Side-chain substitutions in a minibinder against a Pseudomonadota cupin

An exposed phenylalanine, flanked by a tyrosine and a histidine along its strand, marks the binding site on this cupin type-2 domain-containing protein from Pseudomonadota. The binder, 66 residues long, meets the site with an N-terminal loop and helices 1 and 3. All structures and effects on binding are computed from predictions of the interface, and none is measured.

Target: MSRFPMLCLALCLATGTAAAGEGPPQPSVTPLMTQPLQDYPGKEVAVIVVDYPPGGADPVHRHNAHGFVYVLQGSIVMGVRGGQPVTLGPGQTFHEGPDDVHTIGRNASAAEPARFLVFLLKNRGEAILTPQR

Starting binder: SFSRFFPFDFDGNNDEAFAIELMIRGIASDDDEEFEKPIDRYKDRFSPGMIKILKEARKRFRKMKQ

Modelled complex:
Amino acid sequence: MSRFPMLCLALCLATGTAAAGEGPPQPSVTPLMTQPLQDYPGKEVAVIVVDYPPGGADPVHRHNAHGFVYVLQGSIVMGVRGGQPVTLGPGQTFHEGPDDVHTIGRNASAAEPARFLVFLLKNRGEAILTPQR
Amino acid sequence: SFSRFFPFDFDGNNDEAFAIELMIRGIASDDDEEFEKPIDRYKDRFSPGMIKILKEARKRFRKMKQ
Repeated sequence: MSRFPMLCLALCLATGTAAAGEGPPQPSVTPLMTQPLQDYPGKEVAVIVVDYPPGGADPVHRHNAHGFVYVLQGSIVMGVRGGQPVTLGPGQTFHEGPDDVHTIGRNASAAEPARFLVFLLKNRGEAILTPQR
Repeated sequence: SFSRFFPFDFDGNNDEAFAIELMIRGIASDDDEEFEKPIDRYKDRFSPGMIKILKEARKRFRKMKQ
């Protein structure tokens, strides 16, 4: 019993130390649509599905948009600068506004994937996500 | 704020934000009624273009799930 678990544990500690600079696993984004709002020149709607791998996280970013999150699967942690982070499960929602900086966007689990829908009311032609330092 | 530039008053009227959240829940639902009821309730609050976008989003989401 101790032969296998002890060796794996020791390897994990060594690789964990070496991996300090890699950062979290990257999200996967599947676009469903982007369509101009004809009644509001310069505005459009983007709808995307985001997959967080286990332990995955977004960098700090902004959308310059009204963003509406709806959790489809798993659990995520979401937060904006100056707000309290919230943990969200399936069927739960999160809203952020055009002036918000998205400081926390991560999978709540290191073992299970998470998936969520994002509905963005945004300026036409702008990136869905703009990195912040 | 974004509200002056956009037709929805998310700053002072949470009804539009709530309506969008209900309709987004309907996009993801296998229950047609969860989508159609919010659309019928709020269609007069939103432009025909927005309603068309929500219907298209649901169609694409369901196709993606297959």

The first step combines binder substitutions F6→M, I24→F and P48→Y. Loop residue F6 rests on target K43 and L121, I24 of helix 1 on F68, Y70 and F119, and P48 grazes D39. The predicted interaction loses much strength against the starting design. F24 reaches further, to target V69, L117 and V118, while M6 only brushes Y40. Crowding at 24 or lost packing at 6 could be responsible.

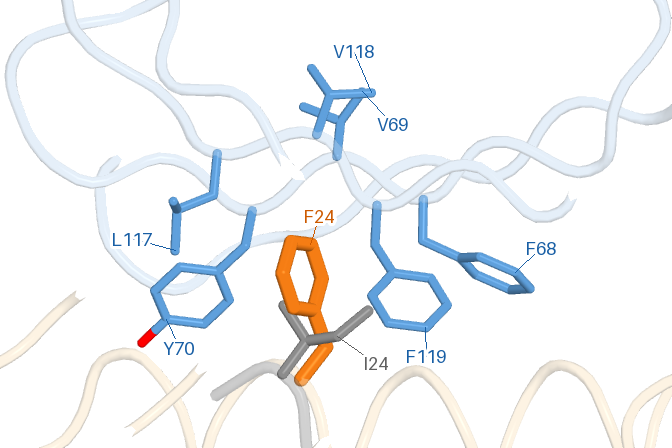
I24→F beside target F68, Y70 and F119, with the old side chain gray, the new one orange and target residues blue. Each close-up shows one of several predicted models, with close polar atoms joined by dashes; a bond that most other predictions lack is treated as absent in the text.

A57→L enlarges a helix 3 residue that only skims target M33 and V47. Judged against the running best, the variant's modeled hold is far looser. L57 meets L32, M33, V47 and F119, but binder F8, I27 and F61 lose contacts, suggesting that the extra bulk unsettles the fit.

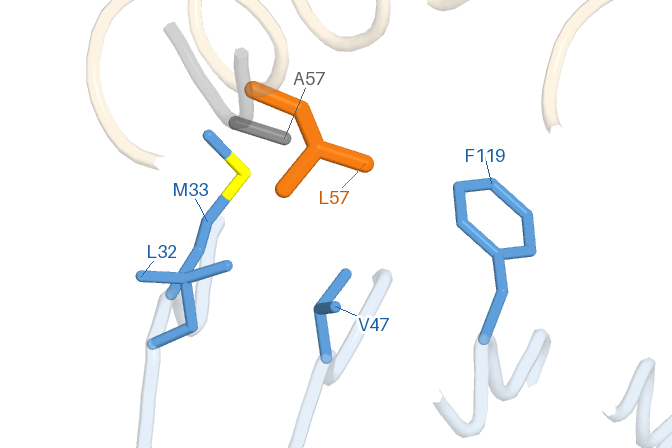
A57→L with target L32, M33, V47 and F119.

The next step makes F2→Y, F10→Y and R25→D. F2 touches target P98, F10 lies against H66, F68 and L121, and R25 against Y70. The computed call is far worse. The variant cannot be placed reliably, so neither the added hydroxyls nor the charge reversal can be singled out.

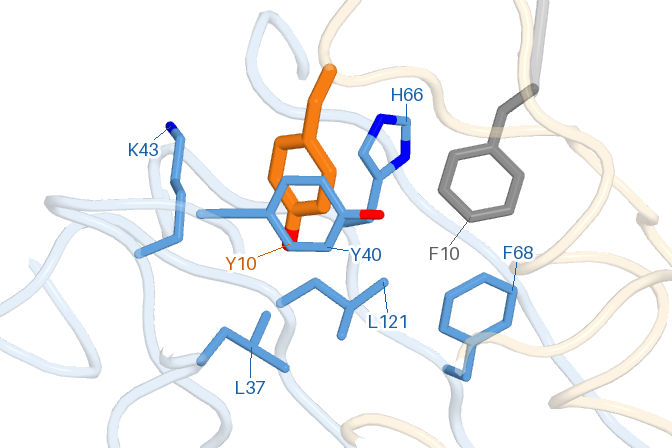
F10→Y overlaid on the earlier pose, near target H66, F68 and L121.

S1→G, E56→K and M64→F follow. S1 has no stable partner, while on helix 3, E56 touches target M33 and M64 touches L32 and V49. As modeled, the set appears to enhance binding, and it becomes the running best. K56 adds a hydrogen bond to Q35, and F64 extends to T30 and R115. Either could help, since the bond adds a polar anchor and the ring covers more strand surface.

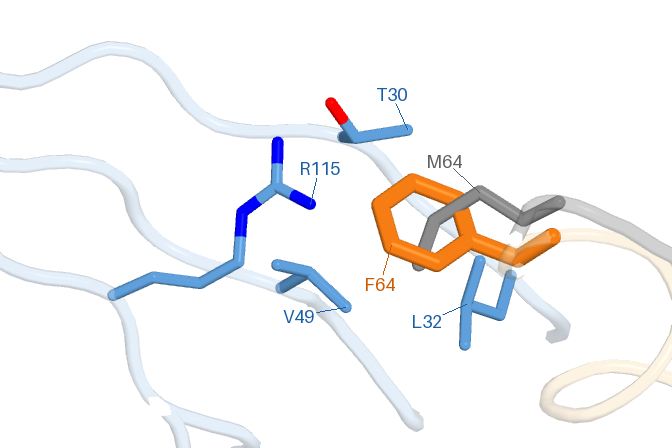
M64→F with target T30, L32, V49 and R115.

I53→D places a carboxylate where helix 3 meets target Q35, L37 and V45. The predicted interaction loses much strength against the running best. No dependable pose emerges, probably because burying a charge against leucine and valine is costly.

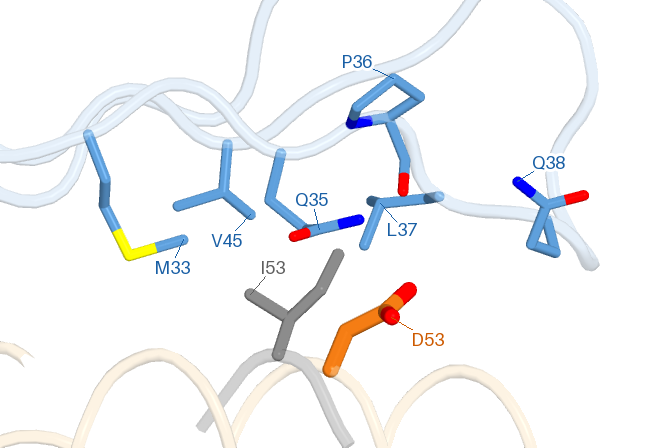
I53→D near target Q35, L37 and V45.

A17→R lengthens a helix 1 residue that just grazes target F68. Judged against the running best, the predicted hold is firmer, and R17 is carried forward. The arginine lies against H95, and binder F2 gains contacts with K43, A65 and H66. The likely advantage is reach to a ring that alanine cannot touch.

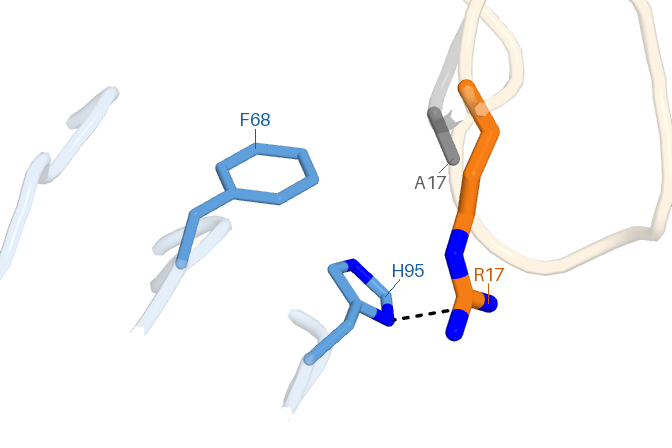
A17→R with target F68 and H95.

F10→L removes a loop aromatic that now contacts target H66, F68, H95 and L121. The computed call is no real difference, and the substitution is not kept. L10 retains H66 and F68 and forms a backbone hydrogen bond to H95, so a ring seems dispensable here.

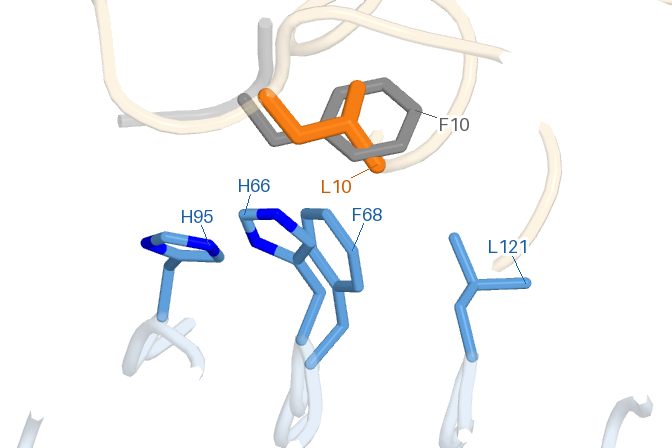
F10→L with target H66, F68, H95 and L121.

The following step combines S3→N, E21→R and R25→W. S3 brushes target K43 and N123, E21 rests on F68, and R25 lies on Y70 while hydrogen bonding to the G91 backbone. In the model, the set appears to impair binding severely. N3 has no steady partner, R21 only skims the surface, and W25 keeps Y70 but not the hydrogen bond. These losses on helix 1 may contribute.

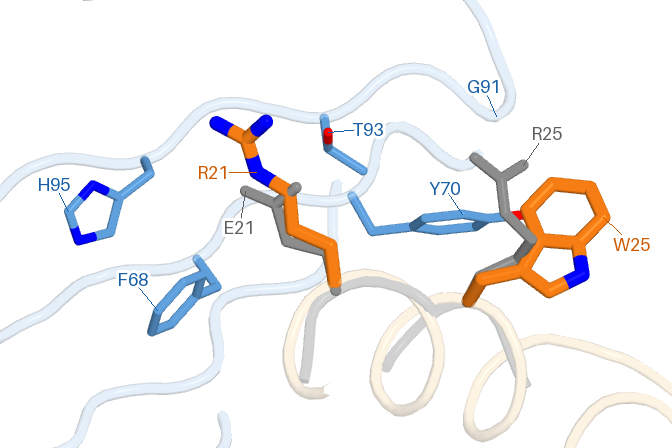
E21→R and R25→W near target F68, Y70, G91 and T93.

A57→Y puts a large ring at the position that skims target M33 and V47. The predicted interaction is much weaker than that of the running best. The binder has no reliable placement, consistent with too little room between helix and strands.

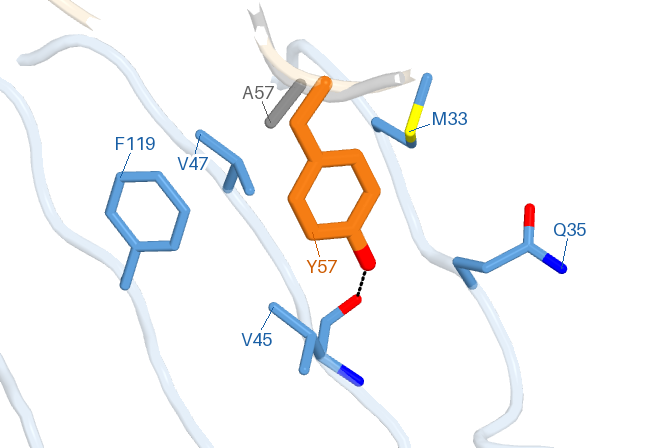
A57→Y near target M33, V47 and F119.

F10→L returns alongside I53→V and L54→F. F10 has the contacts described above, I53 touches target Q35, L37, V45 and F119, and L54 touches F119. Judged against the running best, the modeled hold is firmer, and all three are carried forward. L10 keeps H66 and F68, V53 keeps Q35 and V45, and F54 sets its ring against F119. Binder F8 gains L37, K43 and L121, while F2 loses its recent contacts. F10→L alone was neutral, which points toward the helix 3 pair or the combination, without isolating either residue.

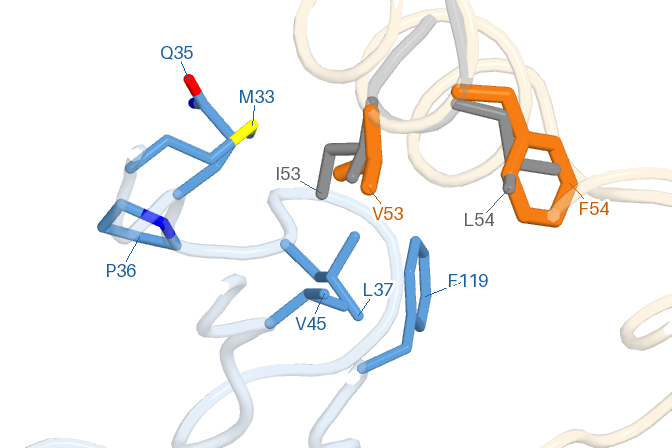
I53→V and L54→F with target Q35, L37, V45 and F119.

E21→V, A28→V and M50→I come next. E21 contacts target F68 and T93, A28 of helix 1 contacts Y70, and M50 of helix 3 contacts L37 and L121. The computed call is about the same, so the running best stands. V28 adds L72, but V21 gives up T93, I50 gives up L121, and binder R25 loses its hydrogen bond. Gains and losses may cancel.

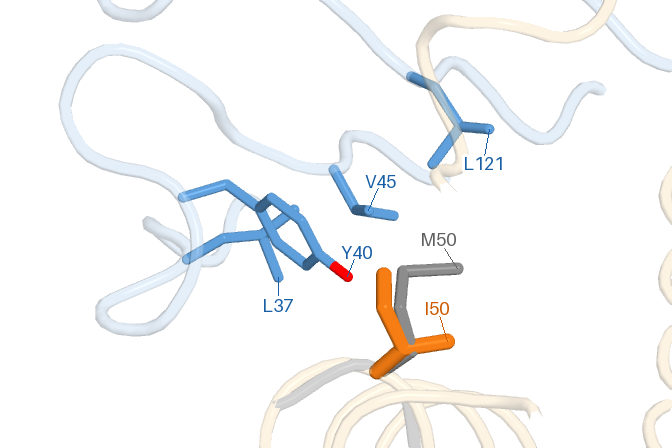
M50→I near target L37 and L121.

Another step makes F5→Q, F8→Q and A28→L. The F5 backbone hydrogen bonds to target Y40, F8 nestles among L37, Y40, K43 and L121, and A28 touches Y70. The modeled changes appear to impair binding. Q5 only grazes Y40, Q8 has no stable contact, and L28 gains no new partner. Lost hydrophobic packing in the loop is the likeliest cause.

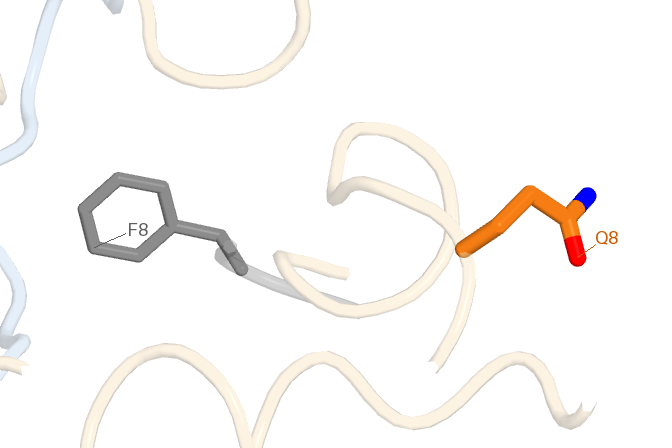
F8→Q, with the old binder overlaid on the new pose and no target residue close enough to draw.

V53→I, F54→R and F61→Y all fall on helix 3. V53 touches target Q35 and V45, F54 touches F119, and F61 covers L32, V49, L72 and L117. The predicted interaction loses much strength against the running best. I53 adds M33 and L37, but R54 finds no steady partner, Y61 loses L117, and binder F8 loses most of its packing. Earlier designs accommodate I53, so the added polarity at 54 or 61 is the more plausible cause.

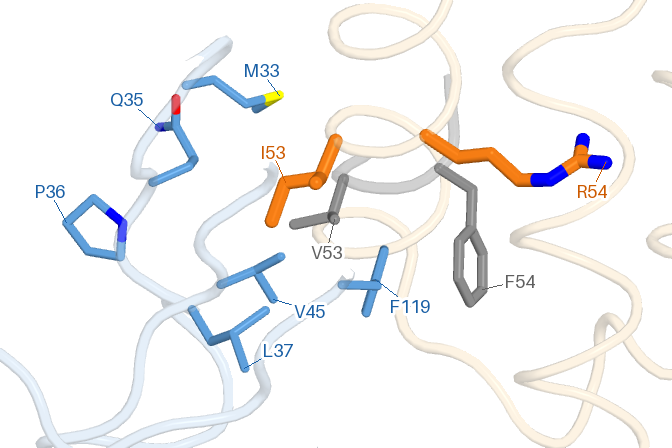
V53→I and F54→R near target Q35, L37, V45 and F119.

G49→S adds a side chain to a helix 3 residue whose backbone hydrogen bonds to target D39. Judged against the running best, the predicted hold is neither firmer nor looser, and glycine stays. S49 touches L37 and adds hydrogen bonds to D39 and the Q38 backbone. These may merely replace bonds to water.

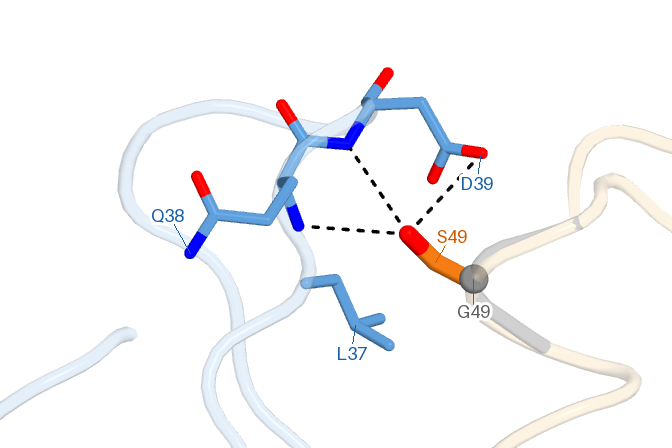
G49→S with target L37, Q38 and D39.

A57→L is tried again, with the alanine now touching target F119. The computed call is about the same, and alanine is retained. L57 contacts M33, V47 and F119, this time without losses elsewhere. The intervening substitutions, perhaps those at nearby 53 and 54, seem to make leucine tolerable.

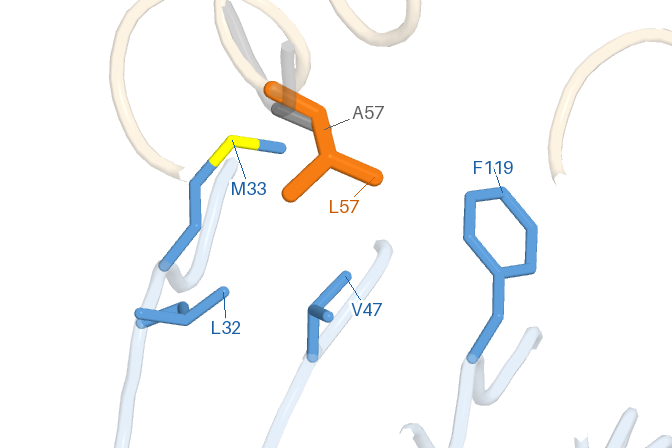
A57→L with target L32, M33, V47 and F119.

A28→V is next combined with P48→D and K52→E. A28 touches target Y70, while P48 and K52 of helix 3 only brush D39 and Q35, respectively. As modeled, the set appears to leave binding essentially unaffected, and it is not adopted. V28 again reaches L72, D48 grazes D39, and E52 has no stable contact. The new charges are probably too peripheral to matter.

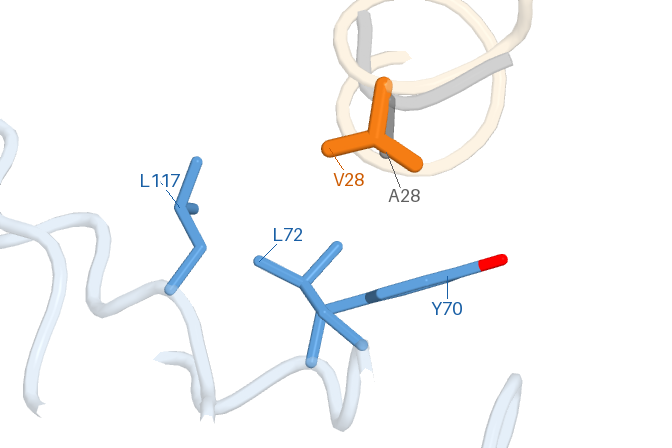
A28→V with target Y70, L72 and L117.

I24→R introduces a charge where helix 1 meets target F68, Y70 and F119. The predicted interaction loses much strength against the running best. No trustworthy pose results, plausibly because this aromatic cluster suits a compact nonpolar residue better than a long charged one.

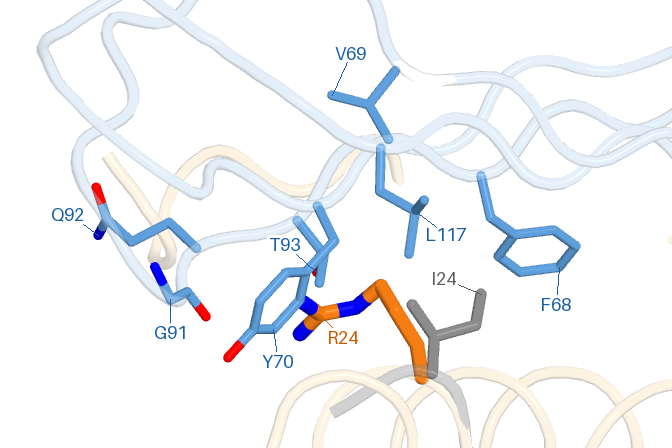
I24→R overlaid on the earlier pose, near target F68, Y70 and T93.

The best design overall carries S1→G, F10→L, A17→R, I53→V, L54→F, E56→K and M64→F. Its interface is confidently modeled, and its predicted binding is far better than that of the start.

Final binder: GFSRFFPFDLDGNNDERFAIELMIRGIASDDDEEFEKPIDRYKDRFSPGMIKVFKKARKRFRKFKQ

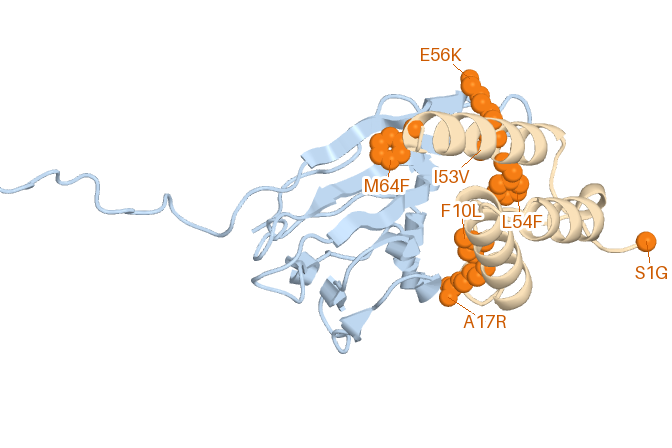
The final complex, with the target pale blue, the binder pale orange and side chains that differ from the start as orange spheres.

The predictions favor a binder that covers the target's strand face with well-fitted nonpolar side chains. Binder I24 sits among target F68, Y70 and F119, V53 lies against V45, and F54 against F119. Binder F61 and F64 cover the patch around target L32 and V49. In the binder's loop, F8 packs among target L37, Y40 and L121, while leucine or phenylalanine serves at position 10.

Long polar side chains suit the rim, where binder R17 reaches target H95, and R25, K56 and R60 hydrogen bond to the G91 backbone, Q35 and the L32 backbone, respectively. Of these, only R17 is tested alone.

The predictions disfavor arginine at binder position 24, aspartate at 53 and tyrosine at 57, where alanine is the safest choice and leucine depends on context. Less certainly, because they come with other substitutions, polar replacements at 8, 54 and 61 are also best avoided. Extra contacts, such as those made by S49, do not by themselves improve predicted binding.